Engineer: The binder covers a patch of helices and an exposed strand on the high frequency lysogenization protein HflD homolog from Methylothermaceae.

Target: MLQSTRNQAIALAGLSQAIDLVQQVAKTGEPDEAAMATSIASTLKVDAASTEDVYGGLKNLRPGLEILRRQLGAQGQIDPEHARYSAQLMLLQGKLSASTEARKRVRAGVERAAAIARDQGVLDETVLEILADTYHEHISPLGPKIIITGERRHLSERSNACRIRALLLAGIRSALLWRQCGGARWKFLFNRKRLLHEVDSLLREINAD

Starting binder: SEEEDEELLYRLFDWEEDPEIQEVLKRYKDDPDEDIEKLMEILRKQDKEMIKVLKRLQKYNPGIPFLEI

Analyst: All structures and outcomes here are computed, not measured. Residues numbered up to 69 in our discussion are the binder's; higher numbers are the target's. Each step is compared with the incumbent, the best design so far.

Engineer: Take P65G. The binder's strand residue Pro65 rests against target Glu151, Arg152 and Leu155.

Analyst: The modelled interaction gets much stronger, and this becomes the incumbent. Gly65 trades those contacts for a backbone hydrogen bond with Gly150. Proline lacks an amide hydrogen, so replacing it probably lets the strands pair further.

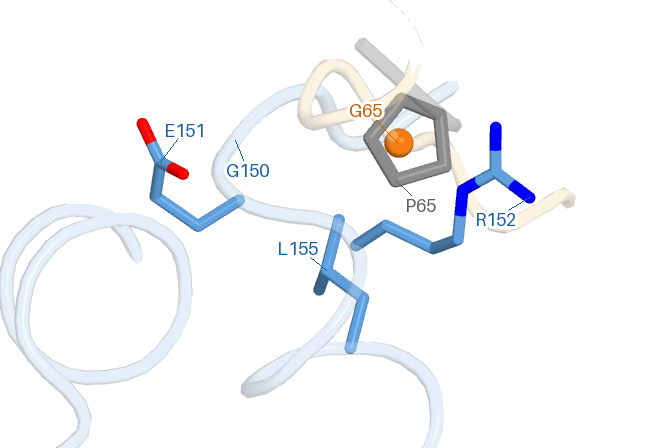
P65G beside Gly150 and Arg152, with the old side chain gray, the new residue orange and target residues blue. In every panel, a dashed line is a polar contact in that particular model; some don't hold up in repeat predictions, and the text doesn't count them.

Engineer: And Y28E/K29I/R44I/M50Y? Tyr28 in helix 2 and loop residue Lys29 contact Trp186. In helix 3, Arg44 meets Pro144, and Met50 meets Arg84 and Ile147.

Analyst: That is inferior by the score. Positions 28 and 29 release Trp186, and Tyr50 keeps only Ile147. Either loss could contribute.

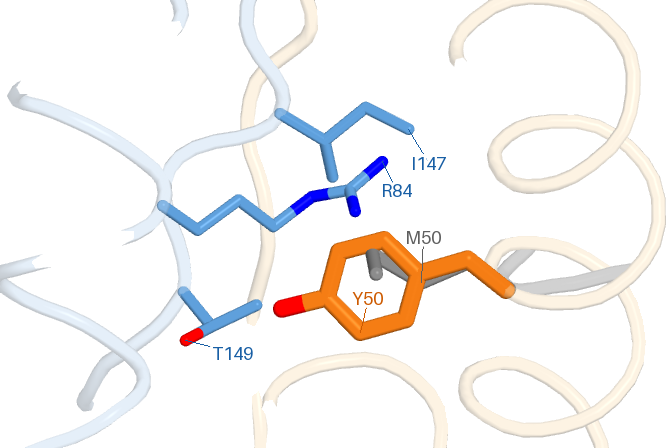
M50Y near Arg84, Ile147 and Thr149.

Engineer: What about D31E/L54M/G63E/F66Y? In the loops, Asp31 has no lasting partner and Gly63 bonds to Arg152's backbone. Helical Leu54 and strand residue Phe66 touch Thr149, and Phe66 also reaches Ile147.

Analyst: It is predicted to weaken binding. All those contacts persist, so they don't explain why.

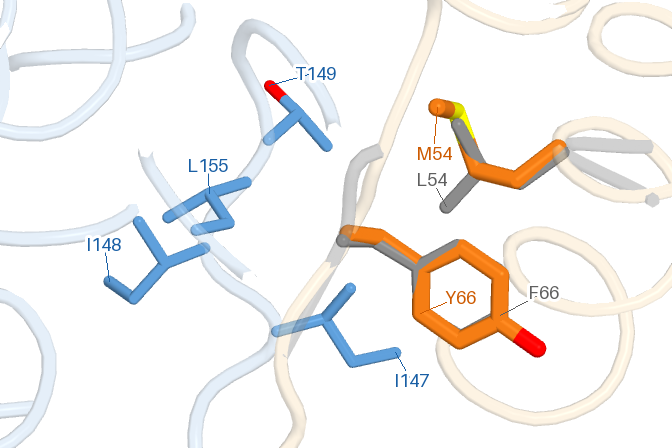
F66Y and L54M around Ile147 and Thr149.

Engineer: I69R changes the binder's terminal residue, which nestles among Tyr135, Ile164, Arg165 and Leu168 and pairs with Ile146's backbone.

Analyst: The modelled interface deteriorates sharply, and the binder can't be placed reliably. This largely nonpolar pocket probably resists a charge, especially beside Arg165.

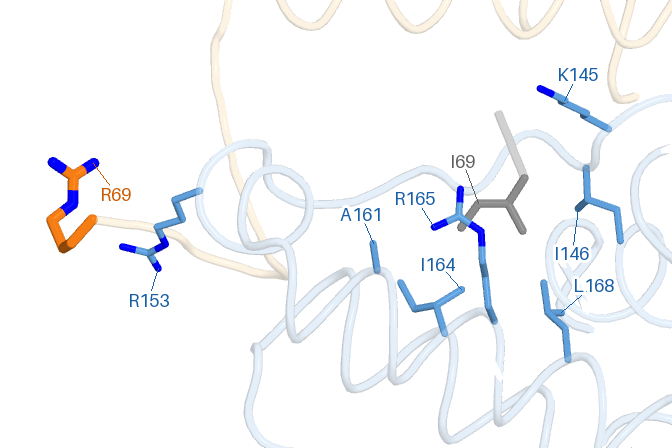
I69R laid onto the incumbent's pose, near Ile164, Arg165 and Leu168.

Engineer: L43F? Leu43, in helix 3, only grazes Arg84, Gln88 and Leu91.

Analyst: Predicted binding is about the same, so Leu43 stays. Phenylalanine settles against all three, but the extra contact apparently adds little.

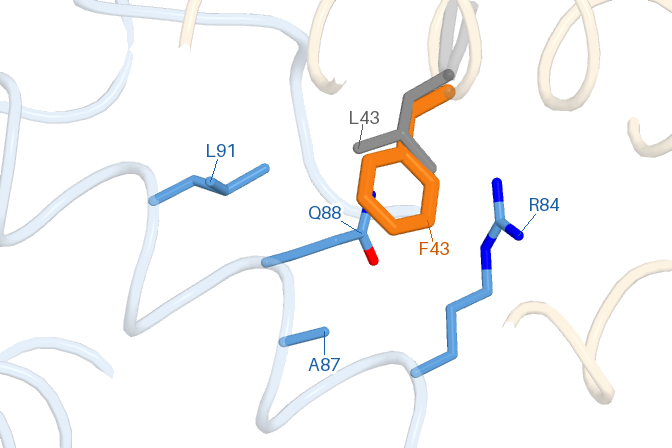
L43F beside Arg84, Gln88 and Leu91.

Engineer: How does G63M fare, where the loop bonds to Arg152?

Analyst: It is level by the score and isn't kept. The bond survives, presumably because it needs only backbone atoms.

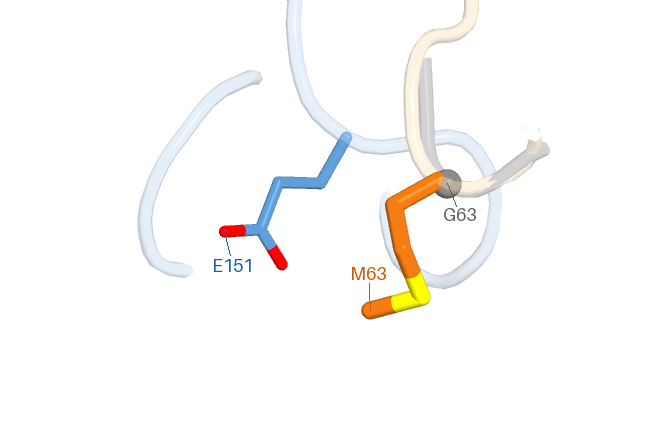
G63M near Glu151.

Engineer: Consider Q46W/M50V/Q58D/G63H. In helix 3, Gln46 hydrogen-bonds to Arg84, Met50 touches Arg84 and Ile147, and Gln58 brushes Arg152, Gly63's partner.

Analyst: This is expected to reduce affinity greatly. Asp58 gains a salt bridge to Arg152, but Arg84 loses its hydrogen bond from position 46 and its contact with position 50. Those losses may dominate, though no mutation is isolated.

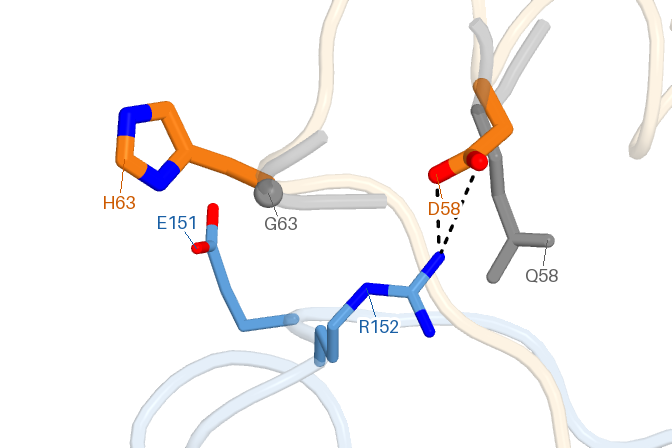
G63H and Q58D near Glu151 and Arg152.

Engineer: D47N? Asp47, in helix 3, forms a salt bridge with Arg84 and touches Ile147.

Analyst: The modelled interaction hardly changes, and the incumbent stands. Asn47 hydrogen-bonds to Arg84 and the Lys145 backbone, perhaps offsetting the lost charge pairing.

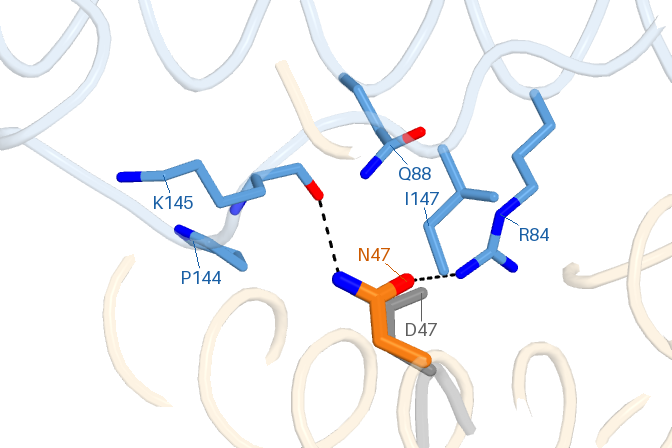
D47N with Arg84, Lys145 and Ile147.

Engineer: Now D31E/P62Q/E68Q/I69N. Asp31 is unengaged, loop residue Pro62 bonds through its backbone to Arg152, strand residue Glu68 touches Lys145, and Ile69 occupies its pocket.

Analyst: It is far inferior by the score, with no dependable bound arrangement. A polar residue in the pocket is the likely culprit, given I69R, but the other mutations may contribute.

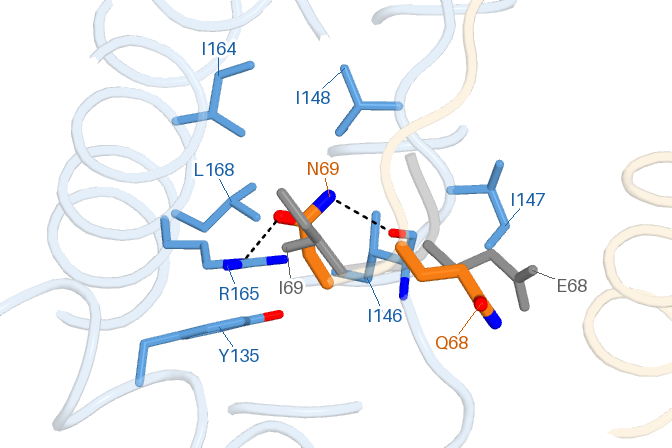
I69N and E68Q with Tyr135, Ile146 and Leu168.

Engineer: D35A/I36D/L39I/D47N lies wholly in helix 3. Asp35 makes no regular contact, Ile36 touches Leu91, Gly94 and Lys95, Leu39 touches Leu91, and Asp47 pairs with Arg84.

Analyst: The modelled interface improves greatly, and all four mutations join the incumbent. Asp36 keeps Leu91 and hydrogen-bonds to Trp186, Ile39 leans on that tryptophan, and Asn47 again bonds to Arg84 and Lys145. Since D47N alone is neutral, engaging Trp186 is a plausible reason, although the credit belongs to the set.

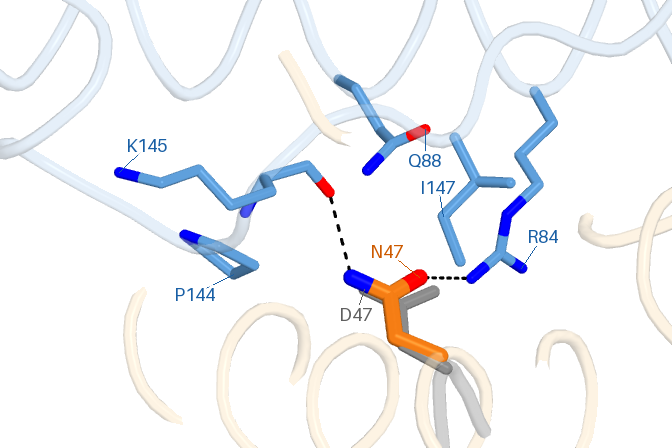
D47N among Arg84, Pro144 and Lys145.

Engineer: What does D14K do? Loop residue Asp14 lies against Pro80.

Analyst: Expected affinity holds steady, so Asp14 remains. Lysine also touches Pro80, suggesting that charge matters little here.

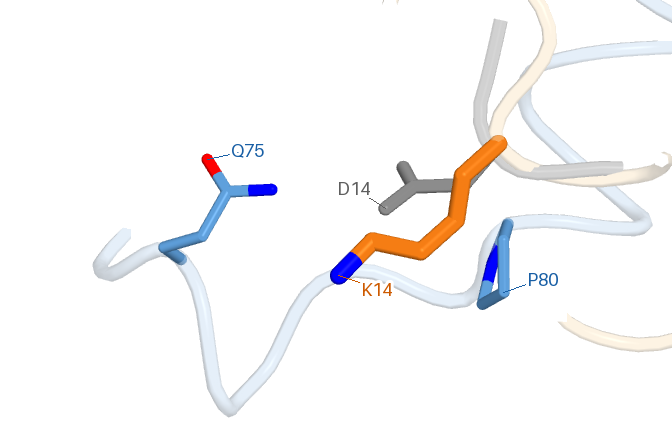
D14K near Gln75 and Pro80.

Engineer: And E16D/P32N/L54Y/I69Q? Loop residue Glu16 forms a salt bridge with Arg192, Pro32 in helix 3 skims Arg185, Leu54 meets Thr149, and Ile69 fills the pocket.

Analyst: The modelled interaction gets much weaker. Asn32 reaches Trp186 and Tyr54 hydrogen-bonds to Thr149, but the shorter Asp16 loses the bridge. Gln69 keeps its strand pairing while losing Ile164. Polarity in the pocket is again a suspect.

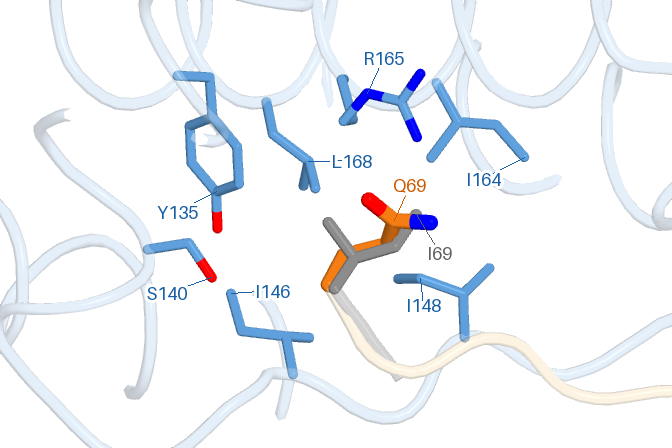
I69Q among Tyr135, Ile164, Arg165 and Leu168.

Engineer: D36Y replaces the helix 3 aspartate that touches Leu91 and bonds to Trp186.

Analyst: That step is expected to reduce affinity. Tyrosine adds contacts with Arg185 and Phe188 but gives up the Trp186 hydrogen bond, which may be worth more than bulk.

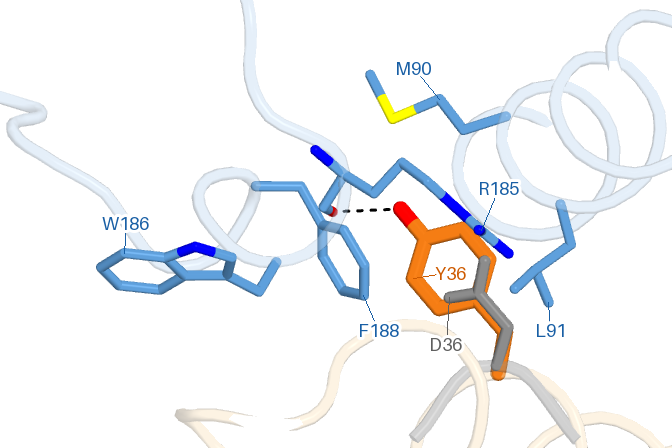
D36Y with Leu91, Arg185, Trp186 and Phe188.

Engineer: Take W15M/E16D/N47D/L67A. Loop residue Trp15 contacts Ala83, Arg84, Ala87 and Trp186; Glu16 pairs with Arg192; Asn47 bonds to Arg84 and Lys145. Strand residue Leu67 pairs with Ile148 and touches Leu155 and Ala161.

Analyst: The modelled interface deteriorates. Asp47 regains its salt bridge, but Met15 loses Ala83 and Trp186, Asp16 loses its bridge, and Ala67 keeps only backbone pairing. The smaller side chains probably share the cost.

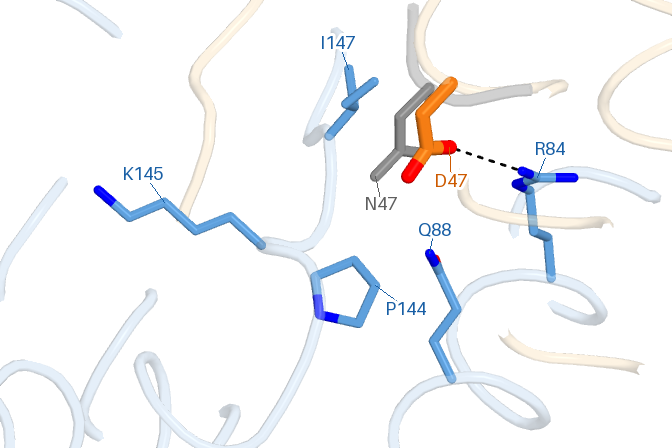
N47D beside Arg84, Lys145 and Ile147.

Engineer: L25E? Leu25, in helix 2, sits against Trp186.

Analyst: The two are comparable by the score, so Leu25 stays. Glu25 forms a salt bridge with Arg185 instead, possibly an even exchange.

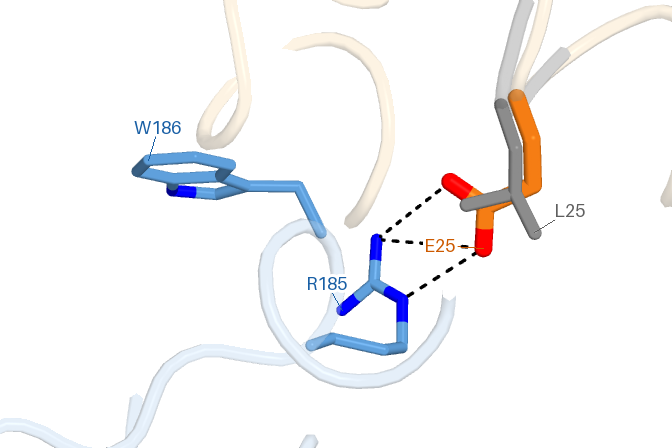
L25E near Arg185 and Trp186.

Engineer: How about M50Q, where helix 3 meets Arg84 and Ile147?

Analyst: This mutation is predicted to weaken binding. Gln50 keeps Ile147 but loses Arg84, as tyrosine and valine do. Methionine's flexible, nonpolar chain seems suited to spanning both.

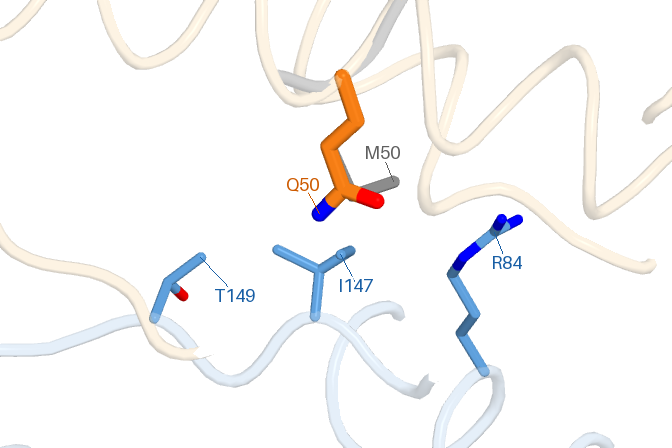
M50Q with Arg84, Ile147 and Thr149.

Engineer: Which design ranks highest overall?

Analyst: The one carrying D35A/I36D/L39I/D47N/P65G. It is far superior to the start by the score, with a confidently predicted interface.

Its sequence: SEEEDEELLYRLFDWEEDPEIQEVLKRYKDDPDEADEKIMEILRKQNKEMIKVLKRLQKYNPGIGFLEI

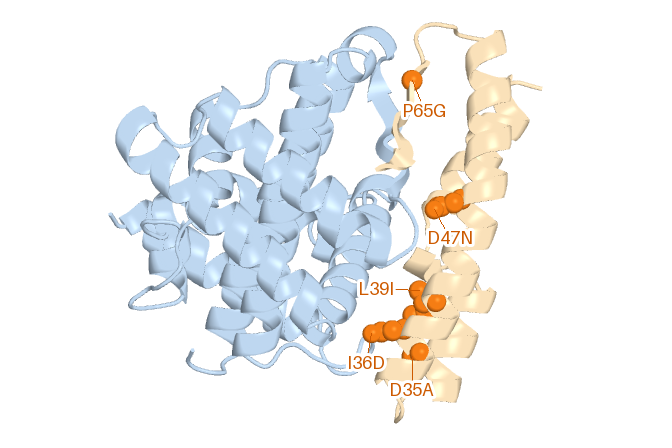
The whole final complex, with the target pale blue, the binder pale orange and side chains differing from the start as orange spheres.

Engineer: So what does this target want from a binder?

Analyst: The predictions favor a binder strand that pairs with target Ile146, Ile148 and Gly150, with glycine rather than proline at 65 and nonpolar Ile69 in the pocket. In helix 3, they favor Met50 across Arg84 and Ile147, and a small hydrogen-bond acceptor, Asp36, facing Trp186. Bulky Trp15, acidic Glu16 and nonpolar Ile39 and Leu67 look useful, though only combined mutations support them. Positions 14, 25, 43, 47 and 63 tolerate the single substitutions tried. The predictions argue against polar or charged residues at 69, losing position 50's contact with Arg84, and adding bulk at 36 at the expense of its hydrogen bond to Trp186.